# Mutating a minibinder against a DUF3885 domain-containing protein

The target is a DUF3885 domain-containing protein, possibly just one domain of it.

Target sequence: MHKSEYRTFLDNNFKGLKVRTPLFYSWDIGIRFNLQIDAANDEDYFHEVNFRASSIFNDAFKTSDSIFLIFMDYKNKRSKIRLSNYIFKQIKNLEKINLCFTKENQYYSGTSNICIIKTKKEEVIFQNIFKAIANSDFEDREPRLDKSCFSSKEVYFVNLSKKIIFNMYDDRGLDIIASDKEILKSLYEKYNDWVLDYDREKIDKVFL

The 78-residue starting minibinder: MSKEEIEKALEKAKKAAKKQGLLPAPAPDEDIEKGEKVEFLGMEAYILERAGRKFALVPADPENPEFLKALKKILKKN

Computed backbone of the complex, before any changes:
Amino acid sequence: MHKSEYRTFLDNNFKGLKVRTPLFYSWDIGIRFNLQIDAANDEDYFHEVNFRASSIFNDAFKTSDSIFLIFMDYKNKRSKIRLSNYIFKQIKNLEKINLCFTKENQYYSGTSNICIIKTKKEEVIFQNIFKAIANSDFEDREPRLDKSCFSSKEVYFVNLSKKIIFNMYDDRGLDIIASDKEILKSLYEKYNDWVLDYDREKIDKVFL
Amino acid sequence: MSKEEIEKALEKAKKAAKKQGLLPAPAPDEDIEKGEKVEFLGMEAYILERAGRKFALVPADPENPEFLKALKKILKKN
Repeated sequence: MHKSEYRTFLDNNFKGLKVRTPLFYSWDIGIRFNLQIDAANDEDYFHEVNFRASSIFNDAFKTSDSIFLIFMDYKNKRSKIRLSNYIFKQIKNLEKINLCFTKENQYYSGTSNICIIKTKKEEVIFQNIFKAIANSDFEDREPRLDKSCFSSKEVYFVNLSKKIIFNMYDDRGLDIIASDKEILKSLYEKYNDWVLDYDREKIDKVFL
Repeated sequence: MSKEEIEKALEKAKKAAKKQGLLPAPAPDEDIEKGEKVEFLGMEAYILERAGRKFALVPADPENPEFLKALKKILKKN
């Protein structure tokens, strides 16, 4: 059962972690990356956001890596995860995948609805998911995961092979954590210019 | 507050922000320190530009009693 495998993976590799935003502040070994540039037009701005997110993701997740894609929704009492959501359209061969639906406590002392999807990186059109996430606060832009600019949707990519958790939270940034600092060291070095300045001192202490 | 009351208050805040030519969004800590601080709907907000658009950022921490107090005031306004 994917739920049991997911919990066992977290217990073995991320003991004590509660998977939620802001992911970076929930774990000692992680990086917060800035995706933004100083651009006034949509084309240049969102191109760079999506380029940075995809560049980091492609280095953290290789083609045949086994992953959990975790989709969470914590909004109102009528909210449930619907298979019509744009994110499910980005998963190849979804009809052959057993989806696990569960609930977990979150921000409001309330319950988040969670869909756990075990698949491979190559089965996910992650670029389209990143575009939808980047548009979260921009109600006039498509695609999107939520109608509202105050989105209650969260997306986590869990790399089972490399023990990495990746969370792009909006156009401004993404968090990446790992079970061991050596797993992220090459990302820290390669993408150092993109490390979020606000958190740089803390991040440097882990990787320098 | 219930999830429905929070959503309703945020929709009112969104409507008010749009009347001022501002887009509402949550504020991470870095944006709070960089933004121009203003008072908006009885709470502290921060004006920042993203993709050439002005946003009114609000520190939206549902575990913070002062944030919830501000949302309750928004629900009571006409």

Much of the target's site lies in loops, which present an acidic patch around Asp137, the rings of Phe138 and Phe150, and positively charged Arg172. Helices contribute Asp42, Tyr45 and Tyr198.

All structures and outcomes here are computed, and none is measured. Each round mutates the template, meaning the best design so far, and is judged against it.

## Round 1: E7D, E33R, R50M

Problem: After E7D, E33R and R50M, does binding go down?

Solution: Yes, predicted binding goes down, and the template stays. In the template, Glu7 touches target Lys75, Glu33 touches target Tyr198, and Arg50 forms salt bridges with target Asp137 and Asp171. The variant cannot be placed reliably. Methionine cannot make those bridges, a plausible cause, but no mutation is tested alone.

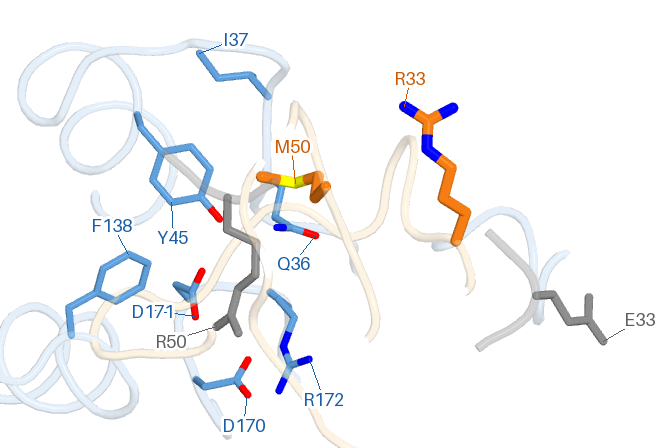
R50M and E33R laid onto the template's pose, with old side chains gray, new ones orange, and target residues including Phe138, Asp171 and Arg172 blue. The close-ups each come from a single predicted structure, whose polar contacts are dashed; the text follows the consensus of the predictions, so the two can differ.

## Round 2: R53K

Problem: I'm worried R53K might wreck binding. Should I be?

Solution: No, it seems to leave predicted binding alone, and the template stays. Binder Arg53 pairs with target Asp42 and Asp140 and rests on Phe138. Lysine keeps only the ring contact, while binder Ala51 now touches target Asp42. These salt bridges apparently add little.

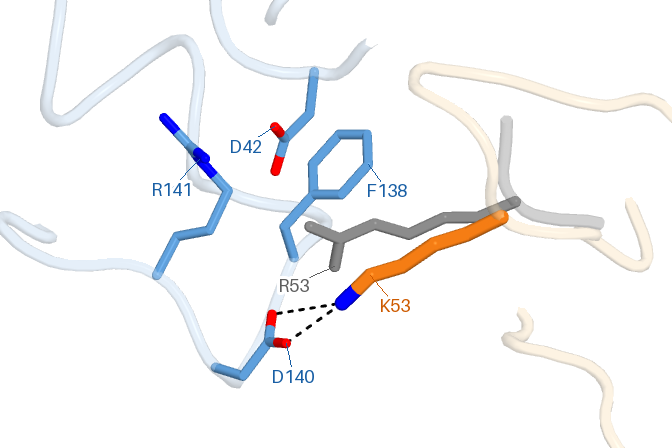
R53K with target Asp42, Phe138 and Asp140.

## Round 3: A60F

Problem: Up, down or flat: how does A60F affect binding?

Solution: Up, by a large predicted margin, and this becomes the template. Ala60, in a binder loop, has no lasting contact with the target, whereas phenylalanine reaches target Phe150. The larger side chain probably buries hydrophobic surface that alanine leaves uncovered.

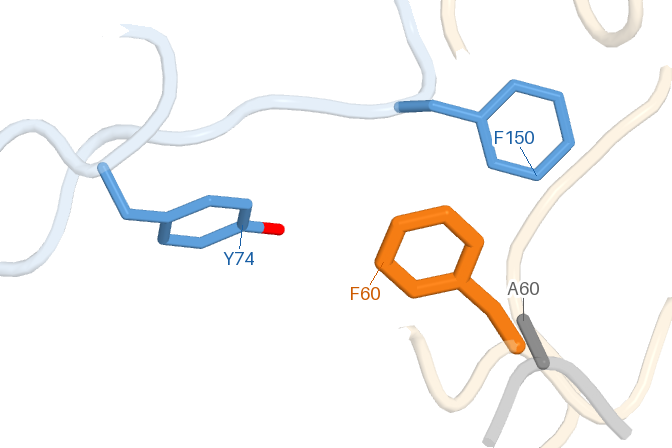
A60F with target Tyr74 and Phe150.

## Round 4: P28T

Problem: Does binding drop after P28T?

Solution: No, it is predicted to rise instead, and Thr28 joins the template. Both proline and threonine at this binder loop position lie against target Arg172. Binder Glu30 no longer sits close to the like charge of target Asp199, so a more flexible loop may ease repulsion.

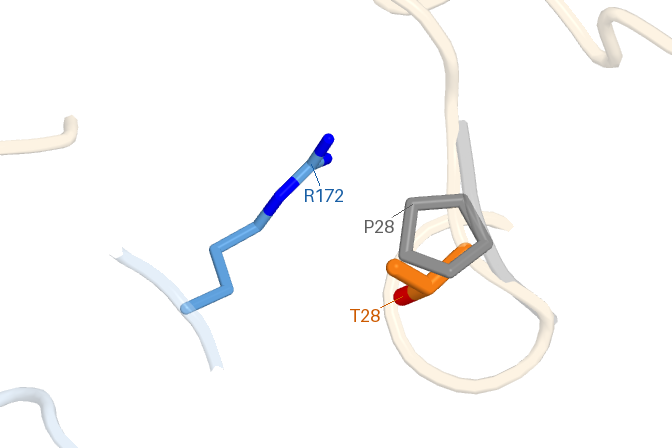
P28T with target Arg172.

## Round 5: T28Q, E30V, F55K

Problem: Should I worry about combining T28Q, E30V and F55K?

Solution: Yes, binding is predicted to worsen greatly, so the template stays. Binder Thr28, Glu30 and Phe55 contact target Arg172, Tyr198 and Phe138, respectively, but the variant has no dependable bound structure. Replacing a ring contact with a charge could be costly, though any of the mutations may contribute.

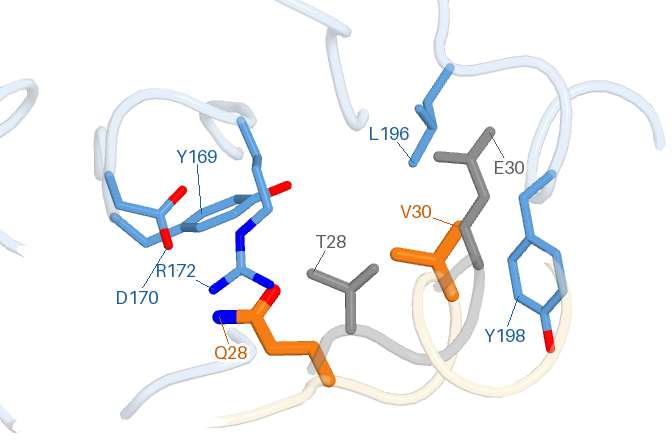
T28Q and E30V with target Arg172, Leu196 and Tyr198.

## Round 6: E7D, E33S, R50Q

Problem: Do E7D, E33S and R50Q send binding up, send it down or leave it flat?

Solution: Far down in the prediction, and none is kept. The variant's position is uncertain, so its contacts are unknown. Neutral glutamine cannot reproduce binder Arg50's salt bridges to target Asp137 and Asp171, echoing round 1. Shortening binder Glu7 and Glu33 may also cost contact with target Lys75 and Tyr198.

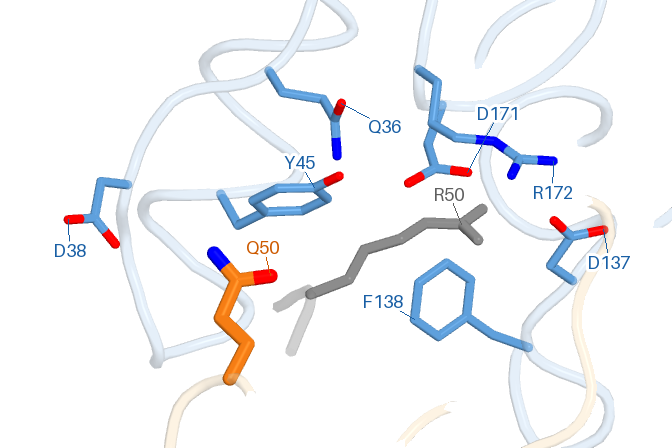
R50Q laid onto the template's pose, with target Asp137, Asp171 and Arg172.

## Round 7: F55Y

Problem: Does F55Y lower binding?

Solution: Yes, predicted binding falls sharply, and Phe55 stays. On this binder strand, tyrosine still meets target Phe138 and adds a hydrogen bond to the backbone of target Asp137. The contacts do not explain the loss; perhaps stripping water from the hydroxyl costs more than the bond returns.

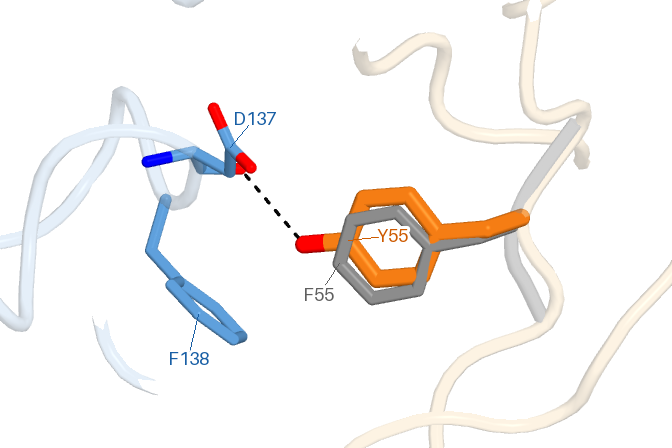
F55Y with target Asp137 and Phe138.

## Round 8: A25Q

Problem: I'm worried A25Q might hurt binding. Should I be?

Solution: Yes, binding is expected to be far weaker, and Ala25 stays. This small binder strand residue sits against target Asp137, and with glutamine no convincing complex emerges. There is probably too little room for the longer side chain.

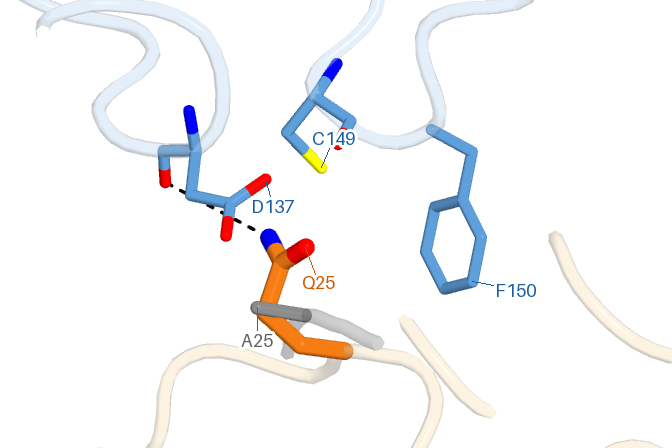
A25Q with target Asp137, Cys149 and Phe150.

## Round 9: D29P

Problem: Up, down or flat: what does D29P do?

Solution: Flat, as modelled, so the template stays. Asp29, in the binder's second helix, touches target Tyr198. Proline keeps that contact and also reaches target Tyr25, apparently without net benefit.

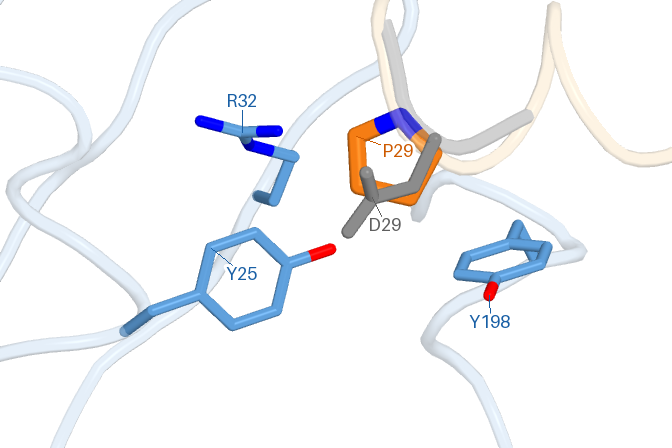
D29P with target Tyr25 and Tyr198.

## Round 10: P26I

Problem: Does binding go down with P26I?

Solution: No, predicted binding stays level, and Pro26 remains. Either residue on this binder strand leans on target Phe150 and makes a backbone hydrogen bond to target Arg172. Preserving both roles likely explains the tolerance, and new contacts nearby bring no clear gain.

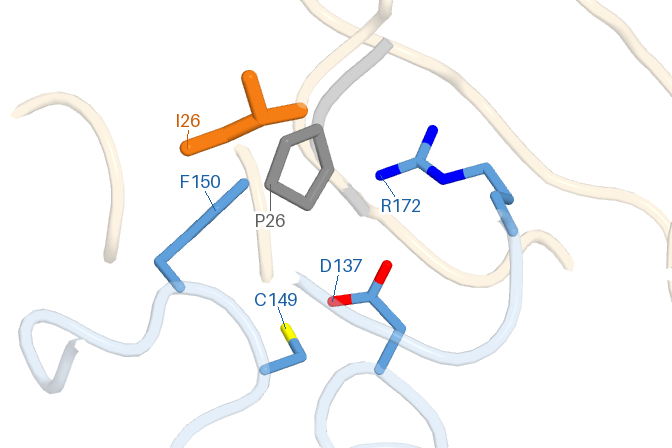
P26I with target Phe150 and Arg172.

## Round 11: A51R

Problem: Is A51R a reason to worry about binding?

Solution: Yes, predicted binding is much worse, and Ala51 stays. This binder loop alanine nestles among target Tyr45, Phe46 and Phe138. Arginine gains a salt bridge to target Asp42 and hydrogen bonds to the target backbone at Ala39 and Asn41, but loses Phe46. Binder Lys14 also loses its bridge to target Glu139, suggesting that the bulk disturbs the wider fit.

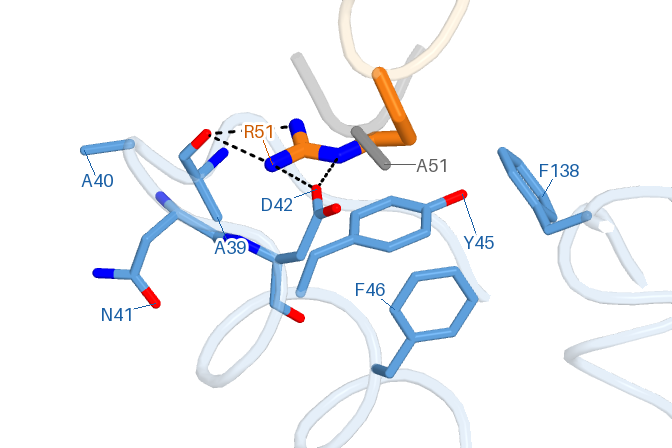
A51R with target Ala39, Asn41, Asp42, Tyr45, Phe46 and Phe138.

## Round 12: E4D, P24F, L57E

Problem: With E4D, P24F and L57E, is binding up, down or flat?

Solution: Up in the prediction, and all three enter the template. Binder Leu57 only grazes target Arg172, while glutamate forms a salt bridge with it. Binder Phe24 takes over proline's contact with target Phe150, and position 4 still just brushes target Lys77. Binder Glu7 and Glu11 gain hydrogen bonds to target Ser148 and the Cys149 backbone, respectively. Charge pairing and ring packing may both help, but their effects cannot be separated.

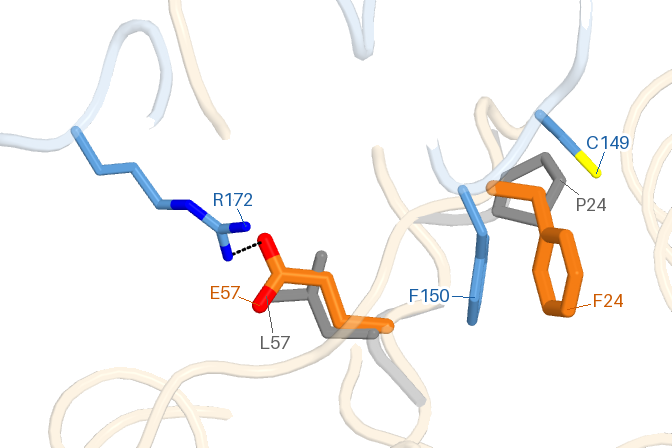
P24F and L57E with target Cys149, Phe150 and Arg172.

## Round 13: D4E, F24M, D29P

Problem: After D4E, F24M and D29P, does binding fall?

Solution: No, computed binding stays about level, and the template is unchanged. Binder Glu4 contacts target Lys77 more fully, Met24 still covers target Phe150, and Pro29 adds target Tyr25. The new hydrogen bonds from binder Glu7 and Glu11 disappear, so gains and losses may cancel.

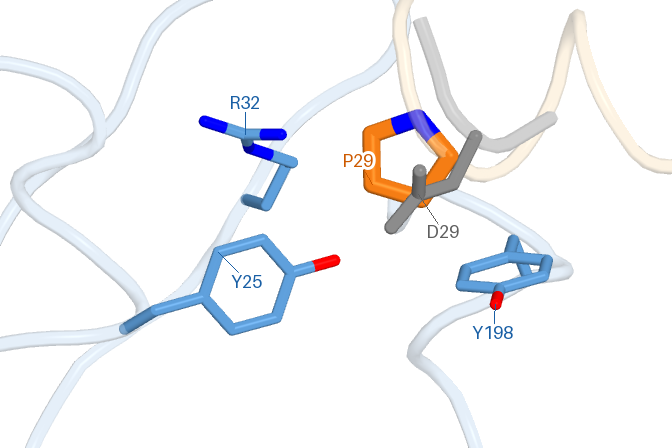
D29P with target Tyr25, Arg32 and Tyr198.

## Round 14: K14Y, P26F, E30L

Problem: I'm worried K14Y, P26F and E30L might wreck binding. Should I be?

Solution: Yes, a large loss is predicted, and none is kept. In the binder's first helix, Tyr14 trades lysine's salt bridge with target Glu139 for a hydrogen bond and extra packing. Binder position 26 keeps its backbone bond but leaves target Phe150, and position 30 keeps target Tyr198 but loses Leu196. Other hydrogen bonds from the first helix vanish, suggesting a shift that cannot be pinned on one mutation.

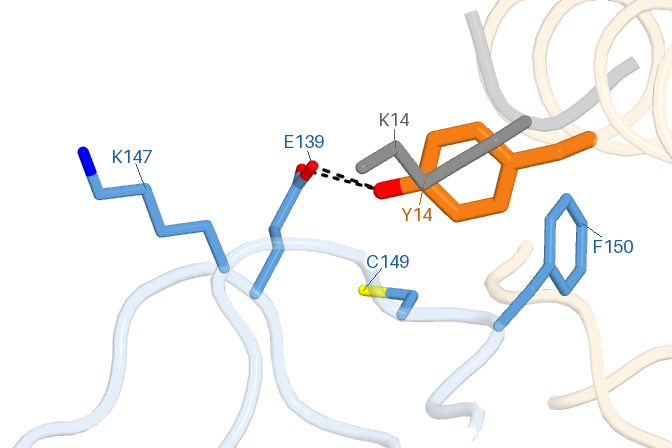
K14Y with target Glu139, Cys149 and Phe150.

## Round 15: L23E

Problem: Up, down or flat: how does L23E affect binding?

Solution: Flat, by prediction, and Leu23 stays. This binder strand leucine rests on target Phe138, whereas glutamate only skims target Asp137. The leucine contact seems dispensable, perhaps because other binder residues also cover that ring.

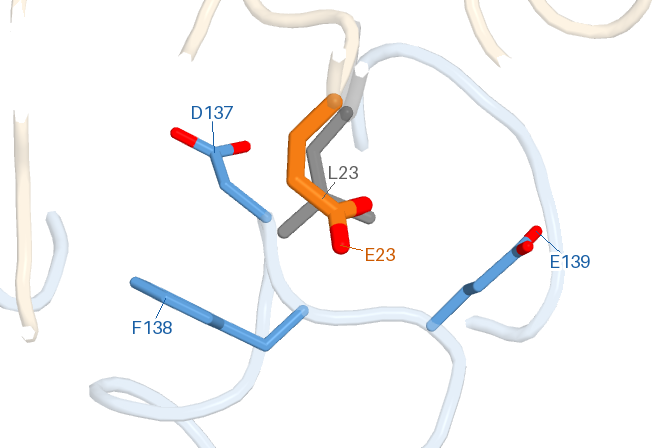
L23E with target Asp137, Phe138 and Glu139.

## The design with E4D, P24F, P28T, L57E and A60F

The best design is the template from round 12, with predicted binding far better than the start's.

Its sequence: MSKDEIEKALEKAKKAAKKQGLLFAPATDEDIEKGEKVEFLGMEAYILERAGRKFAEVPFDPENPEFLKALKKILKKN

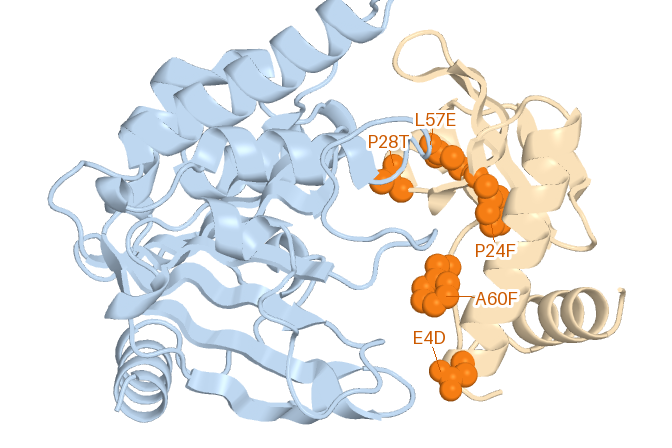
The whole final complex, target pale blue and binder pale orange, with side chains that differ from the start as orange spheres.

## What does this target want from a binder?

The predictions favor hydrophobic cover for target Phe150. Binder Phe60 gives the clearest gain, alongside contacts from Leu10, Phe24, Val58 and proline or isoleucine at position 26. They also favor phenylalanine at binder position 55 against target Phe138, and threonine over proline at binder position 28.

Complementary charges accompany this packing: binder Arg50 with target Asp137 and Asp171, binder Lys14 and Lys18 with target Glu139, and binder Asp31 and Glu57 with target Arg172. None of these is tested alone, so their individual worth is less certain.

The predictions disfavor long polar replacements for binder Ala25 and Ala51, a hydroxyl on Phe55, and combinations that remove Arg50's charge. Added hydrogen bonds do not appear to compensate for a side chain that fits poorly.